# Mutating a nanobody against an Erwinia CBM-cenC protein

How do you cover exposed hydrophobic side chains while satisfying the polar groups around them? That is the problem posed by this site on a CBM-cenC domain-containing protein from Erwinia tracheiphila, whose strands mix phenylalanine and leucine with arginine and glutamate.

Target: MEEKIMTKNLVTNGDFENGLTGWGYSGEPPVVLKEDGISFIRIPAGTFLTQDISPLTIGGKYTFSIKAKASGGFDPNGVMSTRSYNDSTNHEIEPITGEFNVFSSIHSAKVDIKTQIFMLNQGVDQIDGVYLDITNIQFYEN

Starting nanobody: QVQLVESGGGLVQVGGSLRLSCVVSGSDGDLEYIGWYRQAPGKRREMVADIIFGPSIRYAGSVKGRFTISRDNAKKTSYLQMNNVKPEDTGVYYCRLISESNYWGQGTQVTVSS

Predicted complex (target, then binder):
């Protein structure tokens, strides 16, 4: 059985040990928190994070991986997205309240430039806050 | 300054069709999320259809094959074509733009009569 070796992670500051360095976001700056020795970013409903992860190898297959949990209300939905011009891969996630789990998707690159990852909290905040907490963000060629 | 205005709601018979429009003013974002949500009485607002990060289109399972979302970027308008409507489609329909901030329209009522 051939074991796959993870190549270089294209995401910078995916563990948020350097605050928001390298990250774009919608709306107000999201908060970086630390709980039980884990640094993570907390994004409210209707907020996304983004990072340019170009260049890719055309025809390459990439794993986009995150650890995420829900906090606040009970209805946090998220989307992991890799976008490059008219080429996108979207993966819906339903994180568990209070528990970090790994979520991943596979992106097959059709272009090599202007590729960004996005993480969107698609929740609807009507009563209590609905938060998506994210850390350990990785993007690597398989 | 960003404003979303829904229109086209109203009374429609079961099995009928209705087209909703959402006109967006004041937005120039590089990333465009435009979505349609609905809220029935006593229920939470739920996603119906959206266009997410470029050309990707998603639908709630309950509306697949019956509803079609579209966007005219020149007019800054999103449409929700509702075909073969059912009583459970009754509710207030909202459009949502996610750009530099999270924006909602005021909603338009759709009532499906039997």
């Amino acid at each position: 059985m051939e074991e796959k070796i993870m190549t270089k992670n294209l995401v910078t500051n995916g563990d948020f040990e350097n605050g928001l360095t390298g990250w774009g976001y919608s709306g107000e700056p999201p908060v970086v928190l630390k709980e039980d020795g884990i640094s993570f970013i907390r994004i409210p409903a209707g907020t996304f994070l983004t990072q340019d992860i170009s260049p890719l190898t055309i025809g390459g297959k990439y794993t986009f991986s995150i650890k995420a949990k829900a906090s606040g209300g009970f209805d946090p939905n998220g989307v992991m997205s890799t976008r490059s011009y008219n080429d996108s891969t979207n993966h819906e996630i339903e994180p568990i309240t209070g528990e970090f789990n790994v979520f991943s998707s596979i992106h097959s690159a059709k272009v090599d430039i202007k590729t960004q990852i996005f993480m969107l909290n698609q929740g609807v905040d009507q009563i209590d806050g609905v938060y998506l907490d994210i850390t350990n963000i990785q993007f690597y060629e398989n | 300054q960003v404003q979303l205005v829904e229109s086209g709601g109203g009374l429609v018979q079961v099995g009928g069709s209705l087209r909703l429009s959402c006109v967006v003013s004041g937005s120039d974002g590089d990333l465009e999320y435009i979505g349609w949500y609905r809220q029935a009485p006593g229920k939470r607002r739920e996603m119906v259809a959206d266009i997410i990060f470029g050309p990707s289109i998603r639908y709630a399972g309950s509306v697949k094959g019956r509803f079609t979302i579209s966007r005219d970027n020149a007019k800054k308008t999103s449409y929700l074509q509702m075909n073969n409507v059912k009583p459970e489609d009754t509710g207030v329909y909202y459009c949502r733009l996610i750009s530099e901030s999270n924006y909602w329209g005021q909603g338009t009522q759709v009532t499906v009569s039997s």

Every structure and change in binding here is predicted, not measured. Numbering is sequential along each chain, without an antibody scheme. Mutated residues belong to the binder, and their partners to the target.

## Round 1: F53I and I98L

F53 in CDR2 and I98 in CDR3 both rest against target F48 and L120. Would you rate these mutations positive, negative or null for affinity?

Result: Strongly negative, by prediction. No reliable pose emerges to explain why, so the starting design stays.

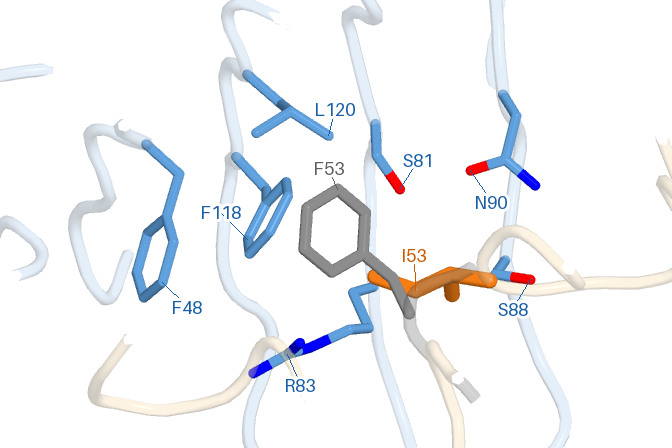
F53I near target F48, F118 and L120, with the old side chain gray, the new orange and target residues blue. In every panel, a dashed line is a polar contact in that particular model; the text counts only contacts that most of the models share.

## Round 2: P55D and S101G

P55 in CDR2 grazes target S88, and S101 in CDR3 grazes G27. Is this variant predicted to strengthen or weaken binding?

Result: Predicted to strengthen it, and both mutations carry forward. Neither new residue makes a lasting contact, but binder Y33 gains packing against target Q122, suggesting an indirect benefit.

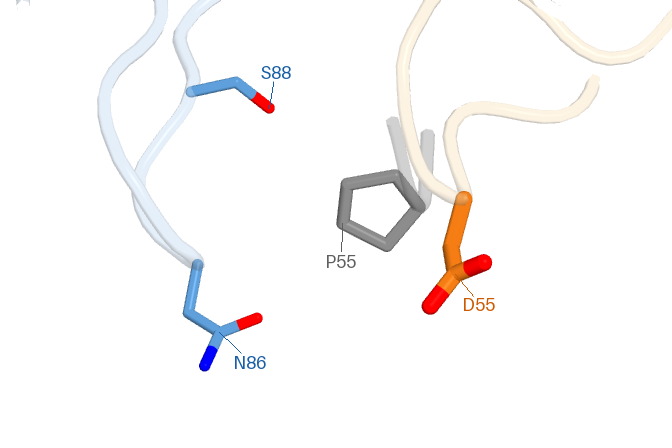
P55D beside target N86 and S88.

## Round 3: R58P and E100M

R58 in CDR2 forms a salt bridge with target E92 and hydrogen-bonds to Q122. E100 in CDR3 pairs backbones with target G27. Would ordering this variant give you a better binder?

Result: No, a worse one is predicted. Those bonds disappear, which probably explains the loss.

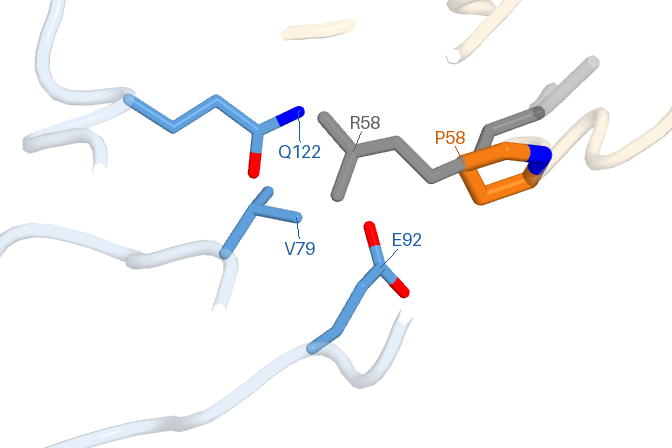
R58P near target V79, E92 and Q122.

## Round 4: S56K and S99R

S56 in CDR2 hydrogen-bonds to target N90, while S99 in CDR3 brushes S26 and F48. Are two long, charged replacements positive, negative or null for affinity?

Result: Strongly negative in the prediction, with no dependable pose. These positions may lack room.

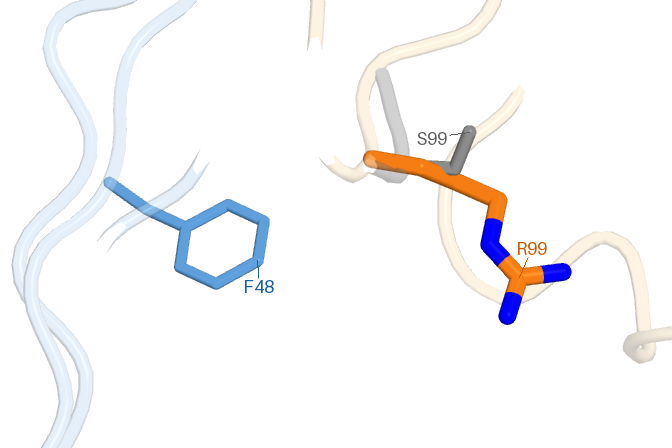
S99R near target F48, overlaid on the earlier pose.

## Round 5: L31Q, F53R and S99G

L31 in CDR1 has no steady partner, F53 lies against target S81, F118 and L120, and S99 brushes S26 and F48. Should binding strengthen or weaken?

Result: It is predicted to strengthen, making this the best design so far. In a shifted pose, G99 pairs backbones with target G27, binder E32 meets target F48, and binder I52 meets target R83 and F118. Q31 stays free and R53 only grazes Q116. Glycine's flexibility may permit the new fit, although no mutation is isolated.

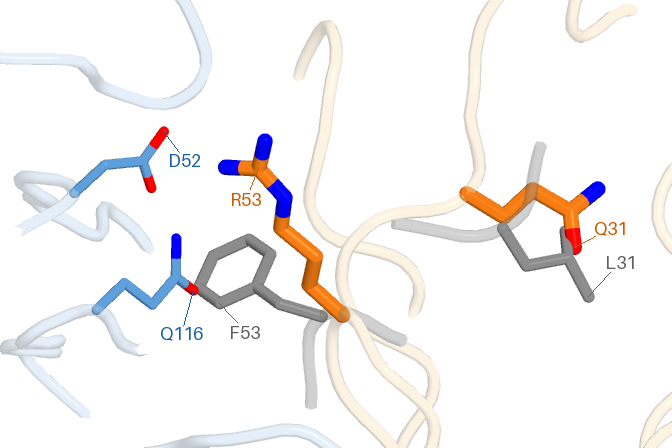
F53R and L31Q with target D52 and Q116, the old binder overlaid on the new pose.

## Round 6: I52Q, R96I and I98W

I52 in CDR2 contacts target R83 and F118. In CDR3, R96 hydrogen-bonds to the target backbone at Q122 and G123, and I98 covers G46 and F48. Would this order bring a better binder?

Result: No, a far worse one is predicted, without a credible pose. Isoleucine cannot replace arginine's hydrogen bonds, and tryptophan may be too bulky.

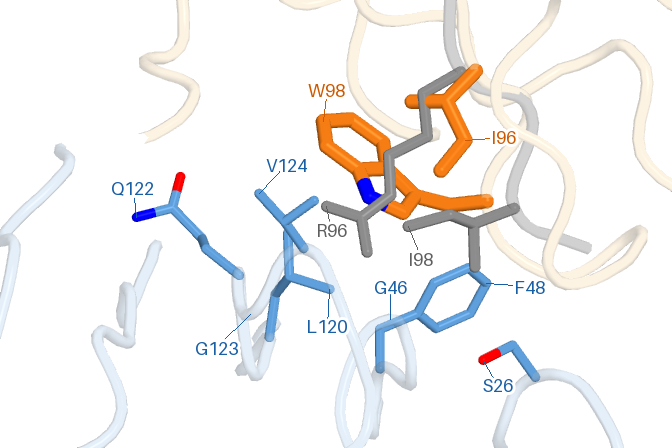
I98W and R96I near target F48, Q122 and G123, overlaid on the earlier pose.

## Round 7: R58L, R96A and I98L

R58 bonds to target E92 and Q122, R96 holds the backbone of Q122 and G123, and I98 covers G46 and F48. How would you rate this set for affinity?

Result: Strongly negative, as modelled. The pose shifts: L58 meets target R83, S88 and N90, L98 trades F48 for L120, and A96 has no steady partner. Packing apparently cannot repay the lost polar bonds.

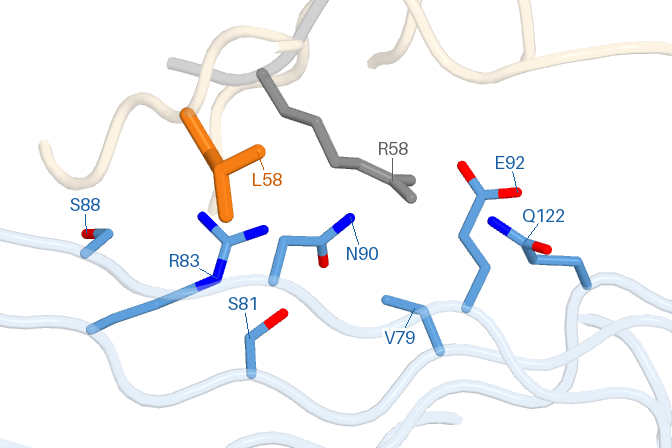
R58L among target R83, N90, E92 and Q122.

## Round 8: R96P, G99N and E100Y

R96 and G99 both hydrogen-bond to target backbone, while E100 skims G27. Will this CDR3 strengthen or weaken binding?

Result: It is predicted to weaken it greatly, leaving no trustworthy pose. Proline donates no hydrogen bond and may also distort the loop.

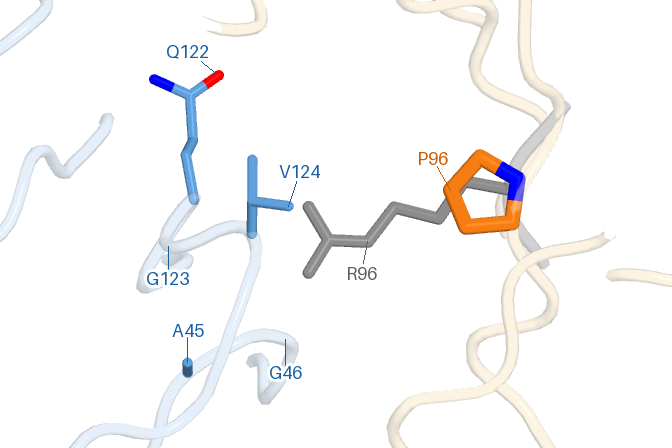
R96P near target Q122 and G123, overlaid on the earlier pose.

## Round 9: I52E and S56Y

Both old residues lean on target R83, and I52 also touches F118. Would ordering this pair improve your binder?

Result: No, expect a much worse one. Neither replacement keeps a steady contact, and binder R58 loses its bond to target Q122. Despite the nearby arginine, glutamate may suit this partly hydrophobic patch poorly.

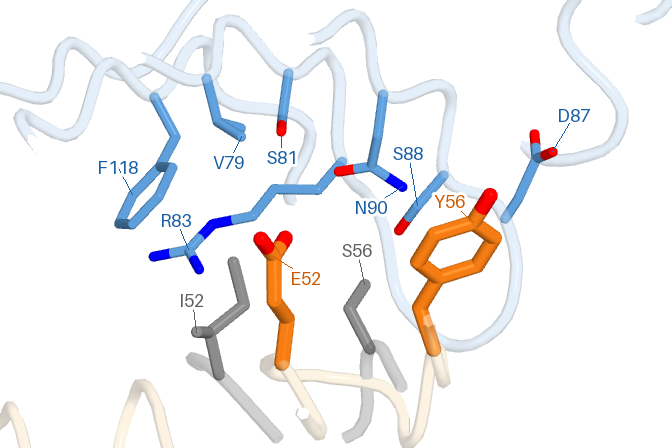
I52E and S56Y near target R83, N90 and F118.

## Round 10: I52Y, R96K and G99L

I52 sits against target R83 and F118, R96 bonds to Q122 and G123, and G99 bonds to G27. Positive, negative or null for affinity?

Result: The prediction is strongly negative, with no reliable pose. Lysine may not reproduce arginine's bonding geometry, but any of the three could be responsible.

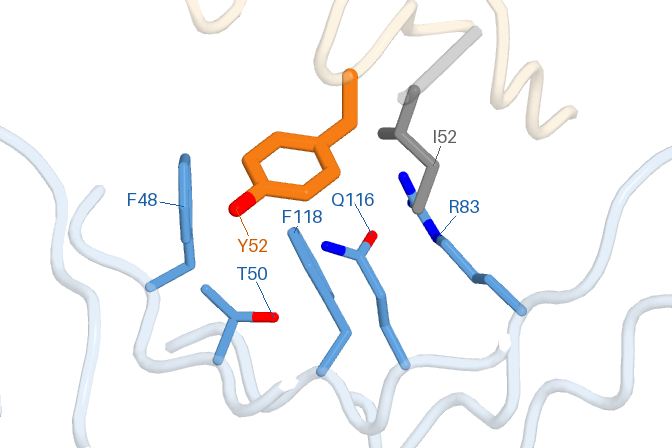
I52Y near target F48, R83 and F118.

## Round 11: R53F, G99S and E100G

R53 grazes target Q116, while G99 bonds to G27 and E100 skims it. Does predicted binding strengthen or weaken?

Result: Predicted binding weakens sharply. The pose shifts, F53 meets target S81, R83 and F118, and G100 takes over the G27 bond. Binder I52 loses its packing, so positions 52 and 53 may compete for one patch.

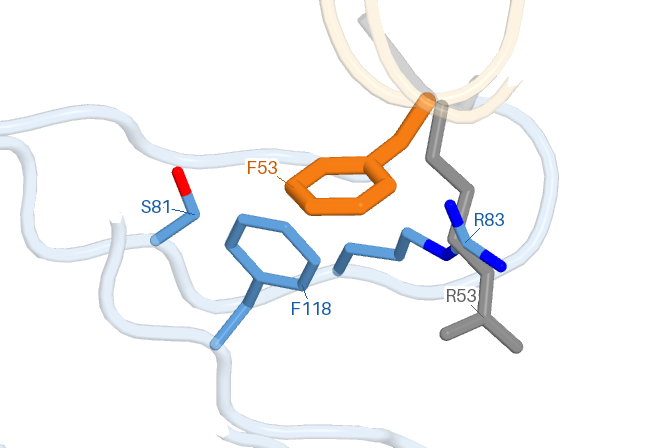
R53F with target S81, R83 and F118, the old binder overlaid on the new pose.

## Round 12: Y33I and E100D

Y33 in CDR1 rests on target L120, and E100 skims G27. Would this be a better binder to order?

Result: No, it is predicted to be far worse. I33 reaches target F118 and L120, but D100 takes the G27 bond from G99, and binder I52 leaves F118. That rearrangement may outweigh the added packing.

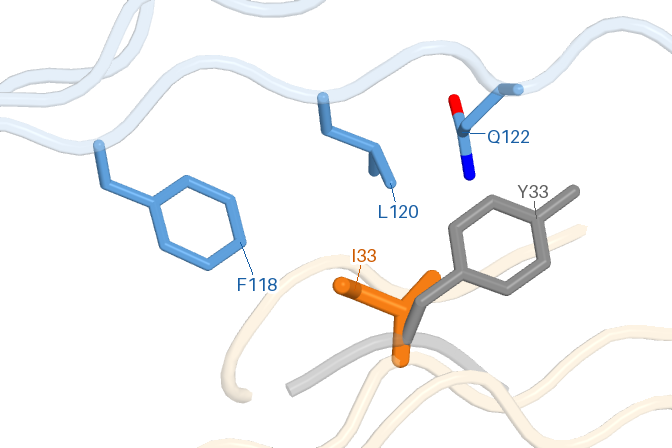
Y33I with target F118, L120 and Q122, the old binder overlaid on the new pose.

## Round 13: E32T and Y33W

These CDR1 neighbors touch target F48 and L120, respectively. How would you rate their replacement for affinity?

Result: Strongly negative, as computed. Tryptophan may crowd the interface, but there is no dependable pose to check.

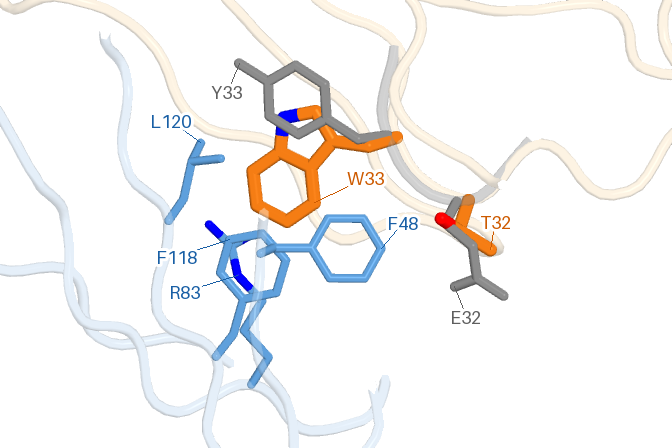
Y33W and E32T near target F48 and L120, overlaid on the earlier pose.

## Round 14: R58D and G101E

R58 pairs with target E92 but lies near the like-charged R83, while G101 brushes G27. Will two acids strengthen or weaken binding?

Result: They are predicted to weaken it. D58 keeps only target N90, and E101 has no steady partner. Losing the bonds to E92 and Q122 probably outweighs any relief from repulsion.

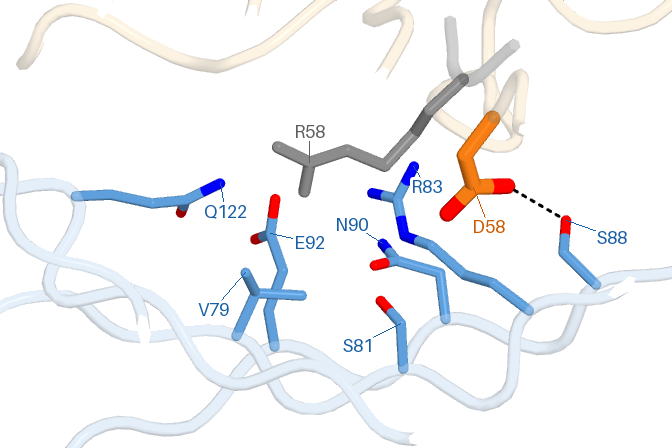
R58D among target R83, N90, E92 and Q122.

## Round 15: I52Y and D55Y

I52 contacts target R83 and F118, whereas D55 just reaches N86. Would ordering two tyrosines give you a better binder?

Result: Yes, a better one is predicted, and both carry forward. Y52 adds target F48. Y55 lies against S84, Y85 and K114 and hydrogen-bonds to Q116, while binder S56 gains bonds to target R83. Rings with polar tips plausibly suit this mixed surface. I52Y also appears in round 10, so a losing combination need not condemn each member.

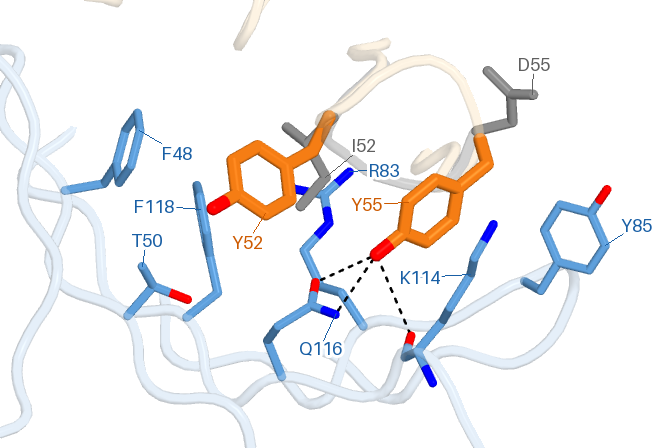
I52Y and D55Y with target F48, R83, Y85 and Q116.

## Round 16: R53F and Y55D

R53 grazes target T50 and Q116, while Y55 engages S84, Y85, K114 and Q116. Positive, negative or null for affinity?

Result: Strongly negative, by prediction. The pose shifts and F53 meets target S81, F118 and L120, but D55 has no steady partner and binder D50 loses its salt bridge to target R83. The new packing seems insufficient compensation.

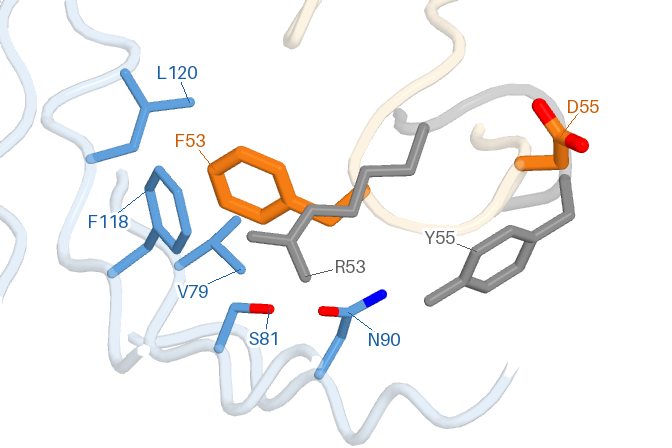
R53F and Y55D with target S81, F118 and L120, the old binder overlaid on the new pose.

## What this target wants

The best design overall comes from round 15. It carries L31Q, I52Y, F53R, P55Y, S99G and S101G, and is predicted to bind far better than the start.

Final nanobody: QVQLVESGGGLVQVGGSLRLSCVVSGSDGDQEYIGWYRQAPGKRREMVADIYRGYSIRYAGSVKGRFTISRDNAKKTSYLQMNNVKPEDTGVYYCRLIGEGNYWGQGTQVTVSS

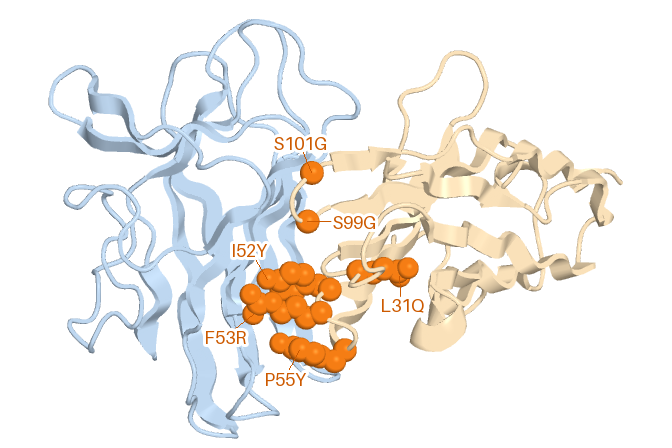
The final complex, with the target pale blue, the binder pale orange and side chains differing from the start as orange spheres.

The predictions favor aromatic or hydrophobic cover from binder Y33, Y52 and I98 over target F48, F118 and L120, extended by Y55 toward target Y85 and Q116. They also favor arginine at 58 for target E92 and Q122, arginine at 96 for the backbone of Q122 and G123, glycine at 99 against G27, and small polar D50 and S56 beside target R83.

They disfavor replacing either of those arginines, enlarging 56 or 99, placing an acid at 52, or restoring phenylalanine at 53. Because every round combines mutations, each single-position preference remains an inference.